The target is a DUF721 domain-containing protein from Burkholderiales.

Target sequence: MASAPRRPGAPPLPSSTLAIGQALAGSEPLALLARRMRESQDRLAAITPLLPPAMRSSVRAGPIDDTGWSLLASSNAVAAKLRQMLPALEAHLRTRGWDGPPLRVKLLGPG

Starting nanobody, numbered sequentially along the chain: QVQLVESGGGLAKPGGSLRLSCVATGTISGEYITGWYRQAPGKDRELVAEITNRGKTRYADSVKGRFTISRDDAKNAVYLQMSDLKSEDTAVYYCNIRDFRVGPDGIYLYDYWGQGTRVTVSS

A model of the two together, with the target as the first chain:
């Protein structure tokens, strides 16, 4: 092993190429990412009281961008229930003046 | 239960105006979206305009600048002022309320529809 060079193309951070590019580009892309993560978490906090109590720990904030806001479900059953609730959740957000992108439901990976 | 009664439909000429009214009876929660949909023969029902209980409006592209939705909270009414009517506006117009509530098992949405009022635009 000794002085062998590092393997090119070793996987960077688990989040693929985006994480490395953002770290190399400086603080502005990290600040944008932090704002979007904070916004997603704040939106989740606003809708959490609208969820069944037993389901609240099974939903996490996911990515938010111009095309969608993802809610991350811990199981297929939670995902199915969330999808059934989407029209009501979106109506609630609209009455509060949120004109953001549509809600989407994605599964968290199996743990 | 909520009941919706539409009025104001009828026959108009191109370029004319009509004002649709929808009066709601019954109990509505504090959060809702109300609006107008239309269905022309052989087509799917489509959104025309909506207004939230906080006053934010949304319009179909085909009616922007010609139609105006408004509310009168004292009368529990929603109105659609239609101007510059065109033959493609011919349809049955339906009033709608999407009333949502939060219960012990989370948020629920109740959907209420009127019986419809016919609008015909022809020369």
């Amino acid at each position: 092993m000794a002085s062998a060079p590092r393997r090119p193309g070793a996987p960077p951070l688990p989040s693929s190429t985006l994480a490395i590019g953002q770290a190399l580009a400086g603080s502005e892309p990290l600040a944008l990412l932090a704002r979007r993560m904070r916004e997603s978490q704040d939106r989740l906090a606003a809708i959490t009281p609208l969820l069944p109590p037993a389901m609240r720990s099974s939903v996490r904030a996911g990515p938010i961008d111009d095309t969608g806001w993802s809610l991350l479900a811990s199981s297929n059953a939670v995902a199915a229930k969330l999808r059934q609730m989407l029209p009501a959740l979106e109506a609630h957000l609209r009455t509060r003046g949120w004109d953001g992108p549509p809600l989407r439901v994605k599964l968290l990976g199996p743990g | 239960q909520v009941q919706l009664v539409e009025s104001g439909g009828g026959l108009a000429k191109p370029g004319g105006s009509l004002r649709l009214s929808c009066v709601a009876t019954g109990t509505i929660s504090g959060e809702y979206i109300t609006g107008w949909y239309r269905q022309a023969p052989g087509k799917d029902r489509e959104l025309v305009a909506e207004i939230t209980n906080r006053g934010k409006t949304r319009y179909a592209d085909s009616v922007k600048g010609r139609f105006t939705i408004s509310r009168d909270d004292a009368k529990n009414a929603v109105y659609l002022q239609m101007s510059d009517l065109k033959s493609e506006d011919t349809a049955v117009y339906y009033c709608n309320i999407r009333d949502f509530r939060v219960g012990p098992d989370g948020i629920y949405l109740y959907d209420y529809w009127g019986q419809g009022t016919r609008v015909t635009v022809s020369s």

All structures and effects on binding here are computed predictions, not measurements.

## Step 1: E31Q, Y32W, D105Y

The predicted binding change for E31Q, Y32W and D105Y is a large decrease from the starting design, our first reference. There, E31 in CDR1 hydrogen-bonds to target T95, Y32 grazes the same residue, and D105 in CDR3 forms a salt bridge with target K81. The variant cannot be placed confidently, so the cause stays open.

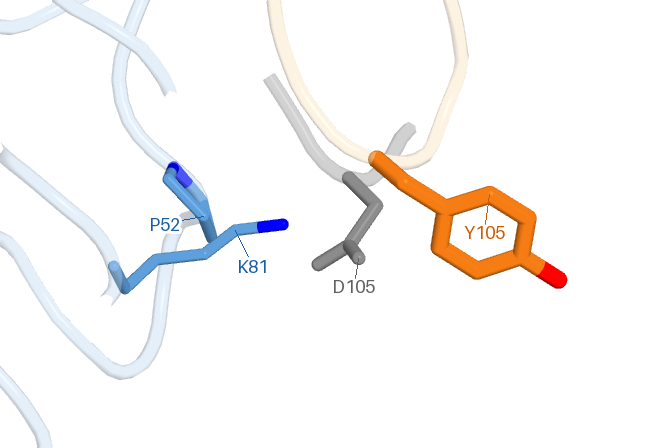
D105Y overlaid on the reference pose, with the old side chain gray, the new one orange, and target P52 and K81 blue. Only one of the repeated predictions is pictured each time, with dashes for its possible hydrogen bonds; only those that persist from model to model count as bonds in the text.

## Step 2: Y32L, I107T

If you make Y32L and I107T, predicted binding drops sharply. Y32 is a marginal contact, but I107 rests against target L50, A88 and L89, with a backbone hydrogen bond to L50. No reliable pose emerges; the smaller, polar threonine may suit that hydrophobic patch poorly.

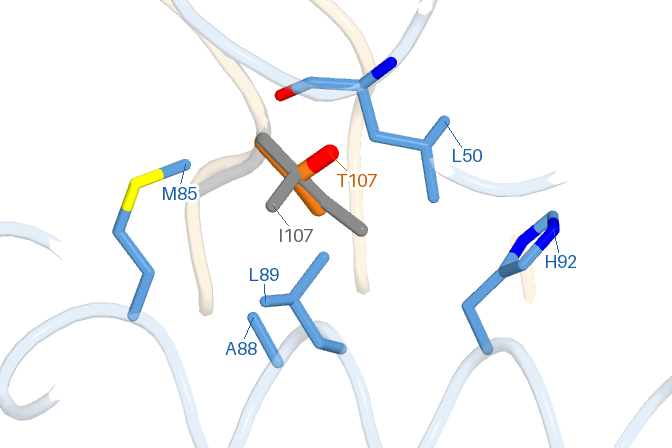
I107T overlaid near target L50, A88 and L89.

## Step 3: G106F, I107N, Y108W

The model says G106F, I107N and Y108W greatly weaken the interface. G106 lightly touches target L50, L51, P52 and M85, and Y108 brushes target A88. Added bulk could crowd this stretch while asparagine removes I107's hydrophobic surface, but there is no dependable pose to check.

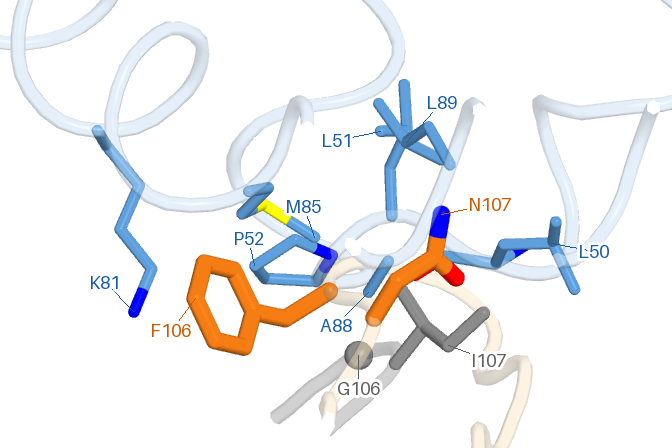
I107N and G106F overlaid near target L50, P52, M85 and A88.

## Step 4: N53S, D105G, Y108R

For N53S, D105G and Y108R, the predicted change in binding is an increase, making this the new reference. S53 loses a faint contact with target T95, G105 trades the salt bridge for light touches on target P52, K81 and M85, and R108 brushes target A88 as tyrosine did. These contacts don't explain the gain, though the salt bridge appears dispensable.

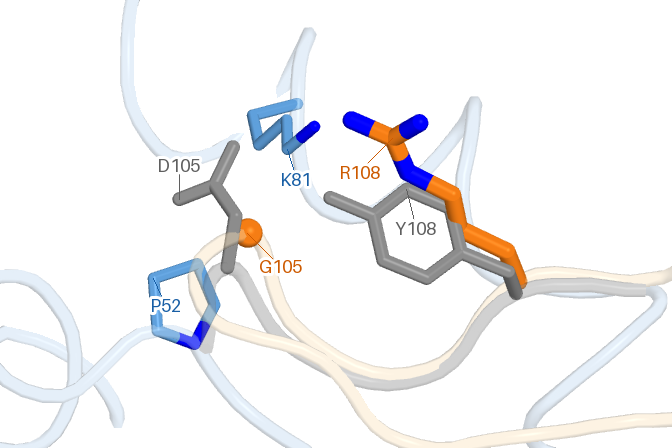
D105G and Y108R, with target P52 and K81.

## Step 5: I33Q, V102T

Make I33Q and V102T, and expected binding falls steeply. In the reference, I33 lies against target A91, R94 and T95, and V102 against target L50. Both substitutions put polar groups where hydrocarbon sat, which may be why no convincing complex forms.

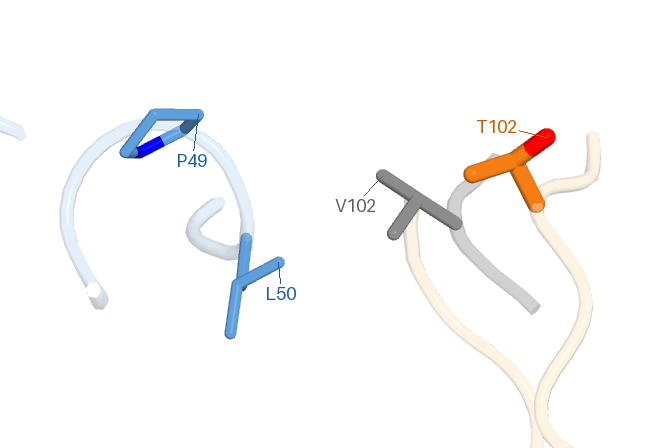
V102T overlaid near target P49 and L50.

## Step 6: K56R, G103R

According to the model, K56R and G103R strengthen the interface, and both join the reference. Binder R56 keeps lysine's salt bridge to target D99 and adds packing against target G97, perhaps helped by its broad guanidinium group. R103 makes no steady contact, though its contribution cannot be excluded.

The pose also shifts. F100 reaches target L50, and the G105 backbone hydrogen-bonds to the target's own R56. I107 moves its backbone hydrogen bond from target L50 to P49 and stops packing against target A88 and L89.

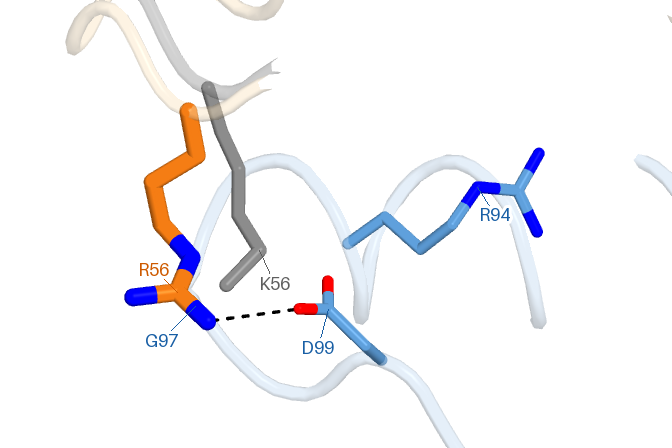
K56R, with target R94, G97 and D99.

## Step 7: E50Y, R54I, F100M

The computed effect of E50Y, R54I and F100M is a large decrease in binding. Binder E50 pairs with target R94, R54 leans on the like-charged target R96, and F100 spans target L50, A88, A91, H92 and T95. The new pose is uncertain, but losing the acid or the ring could outweigh any relief of repulsion.

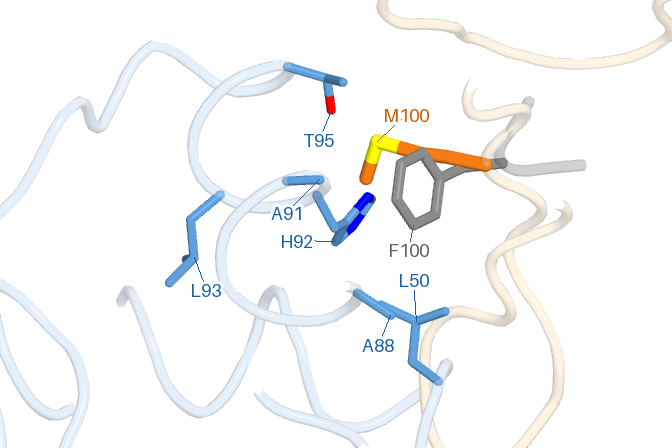
F100M overlaid near target L50, A88, A91, H92 and T95.

## Step 8: E31Q, R58Q

If you introduce E31Q and R58Q, predicted binding goes far down. E31 now only grazes target T95, while R58 packs against target R94 despite their shared charge. Neutralizing R58 might seem helpful, yet no trustworthy pose results, so its packing or E31's charge may matter.

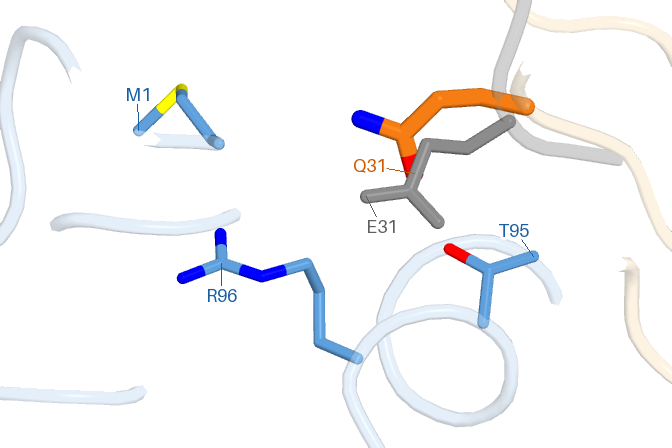
E31Q overlaid near target T95 and R96.

## Step 9: G106T

The model says G106T alone severely weakens the interface. G106 just skims target P49 and R56, yet threonine leaves the binder without a reliable placement. The loop probably needs glycine's small size or backbone freedom.

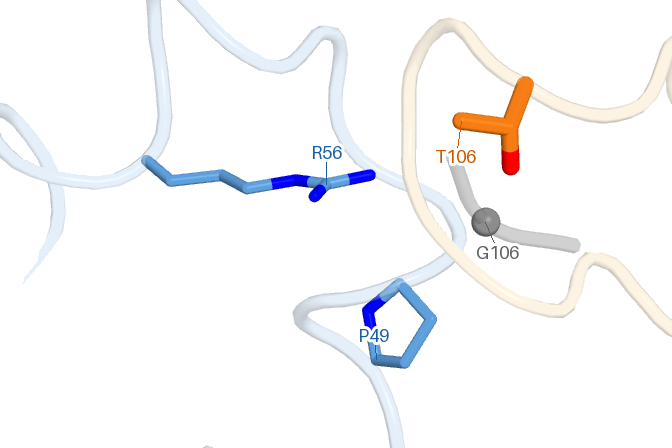
G106T overlaid near target P49 and R56.

## Step 10: E31R, R56P

The predicted binding change for E31R and R56P is a steep decrease. R31 swaps a faint touch on target T95 for others on L50 and H92. P56 loses the target D99 salt bridge and G97 packing, a plausible cause.

In the shifted pose, I107 regains target A88 and returns its backbone bond from target P49 to L50, and R54 meets target T95. Meanwhile, F100 loses target L50 and G105 loses its bond to target R56.

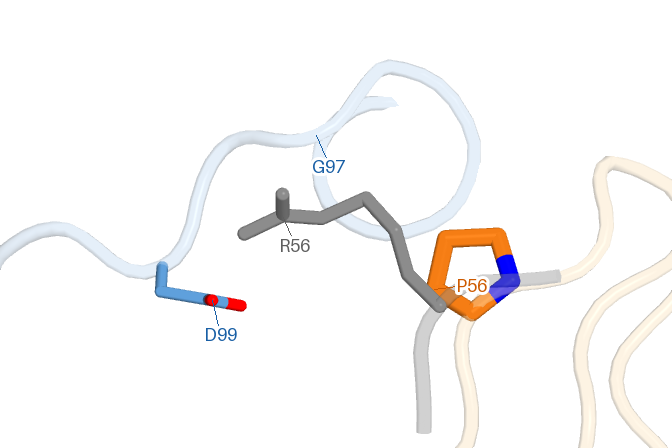
R56P, with target G97 and D99.

## Step 11: Y32V

Make Y32V, and modelled binding plunges. Y32's slight contact with target T95 doesn't explain why the pose becomes unreliable. Tyrosine may support the binder's loops in a way valine cannot, which would also fit the tryptophan and leucine variants.

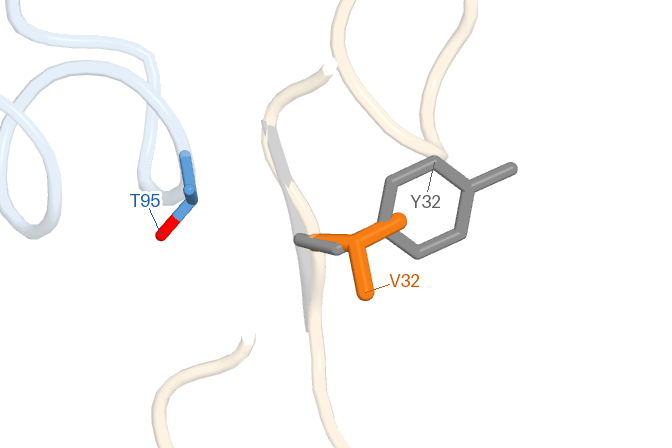
Y32V overlaid near target T95.

## Step 12: R58H, F100V, L109P

The model finds that R58H, F100V and L109P leave the interface much weaker. All replace packing residues: R58 against target R94, F100 across its broad patch, and L109 against target A88. Valine covers less surface and proline constrains the backbone, but the pose is unresolved and their effects cannot be separated from histidine's.

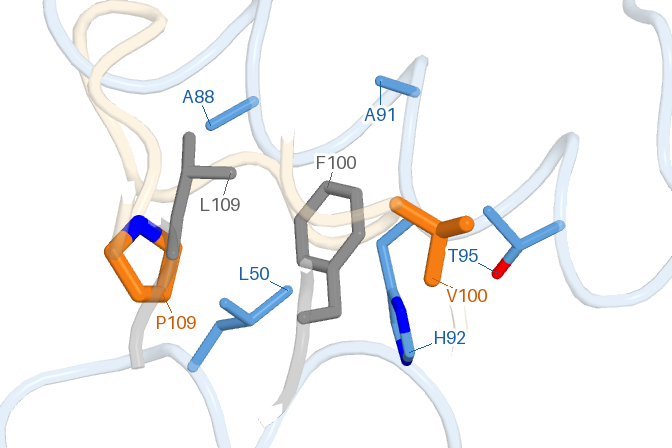
F100V and L109P overlaid near target L50, A88, A91 and H92.

## Step 13: E50Q

For E50Q, the expected change in binding is a large decrease. Glutamine has nearly glutamate's shape but cannot form its salt bridge with target R94, and no credible pose remains. That points to the negative charge itself.

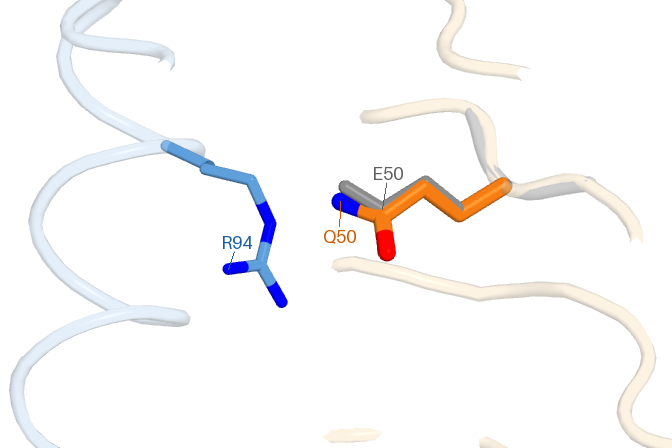
E50Q overlaid near target R94.

## Step 14: E31G, E50Y

If you combine E31G and E50Y, predicted binding falls heavily. Glycine removes a side chain that grazes target T95, and tyrosine removes the charge paired with target R94. Given E50Q, the latter could be enough to explain the unsettled pose.

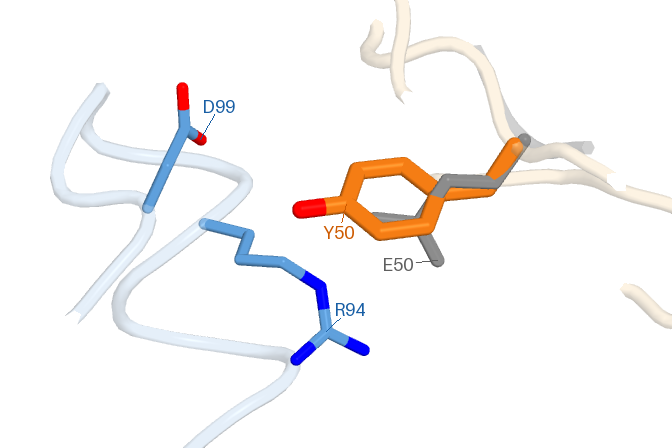
E50Y overlaid near target R94 and D99.

## Step 15: I33M, T52A

The model says I33M and T52A weaken the interface substantially. Both original residues sit against target T95, with I33 also covering target A91 and R94. Flexible methionine and short alanine may fit this helix less snugly, though no clear pose confirms it.

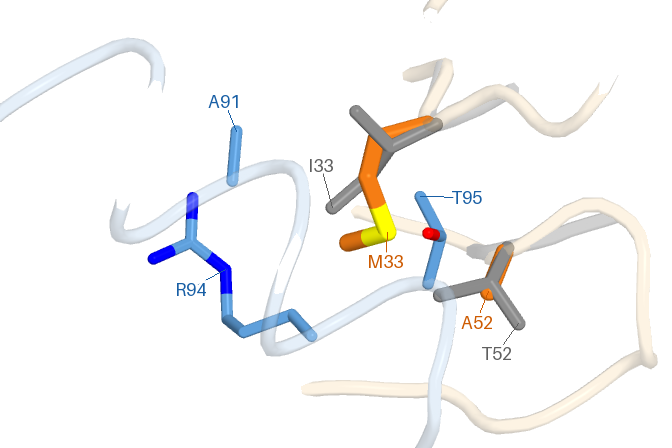
I33M and T52A overlaid near target A91, R94 and T95.

## Step 16: R98K

The predicted binding change for R98K is an increase, and the reference takes it on. R98 holds a positive charge close to target R94, whereas the shorter K98 only brushes target A91. The gain probably comes from reduced repulsion.

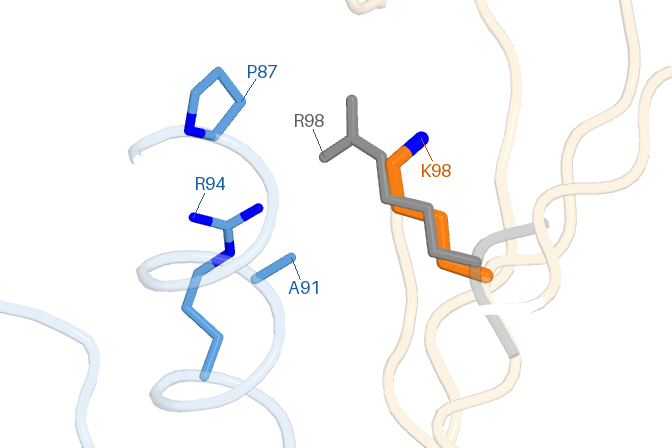
R98K, with target P87, A91 and R94.

## Step 17: G106S

Make G106S, and computed binding drops sharply. Where glycine skimmed target P49 and R56, serine forms a backbone hydrogen bond with target L50. G105 also bonds to the target P49 backbone, while R54 and I107 gain packing against target T95 and A88, respectively.

However, F100 loses target L50 and A88, and G105 loses its bond to target R56. As with threonine, a side chain here seems to disturb the loop.

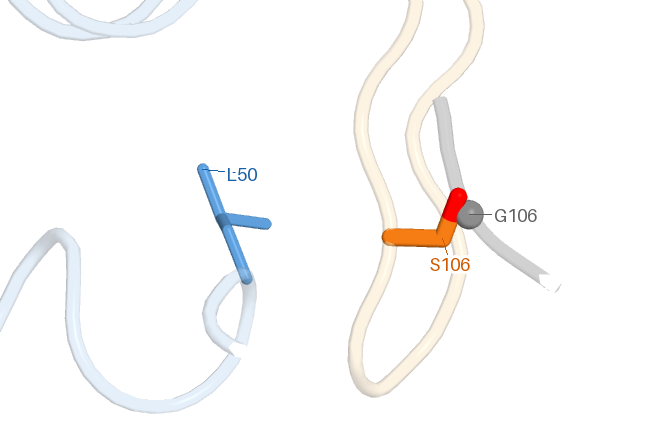
G106S near target L50, with the old binder laid onto the new pose.

## What this target wants

The best design comes from step 16 and carries N53S, K56R, R98K, G103R, D105G and Y108R. Its predicted binding is far better than the start's, with moderate confidence in the interface.

Final sequence: QVQLVESGGGLAKPGGSLRLSCVATGTISGEYITGWYRQAPGKDRELVAEITSRGRTRYADSVKGRFTISRDDAKNAVYLQMSDLKSEDTAVYYCNIKDFRVRPGGIRLYDYWGQGTRVTVSS

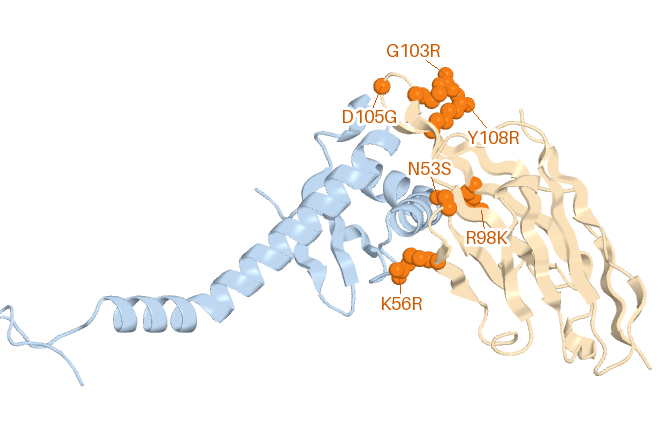
The final complex, with the target pale blue, the binder pale orange and side chains that differ from the start as orange spheres.

The predictions favor complementary charges: an acid at binder position 50 for target R94, and arginine at 56 for target D99 and G97. At 98, they prefer lysine to arginine, apparently easing repulsion from target R94. Not every like charge needs removing, since binder R54 and R58 also provide packing.

They also favor keeping hydrophobic side chains at binder I33, F100, I107 and L109, which together cover target P49, L50 and the helix from A88 to T95. That evidence is less direct, because these positions change only in combinations.

Glycine suits binder position 105, whose backbone bonds to target R56. The clearest things to avoid in the binder are neutralizing E50, adding a side chain at G106 and replacing Y32 with valine, even though the last two positions hardly touch the target.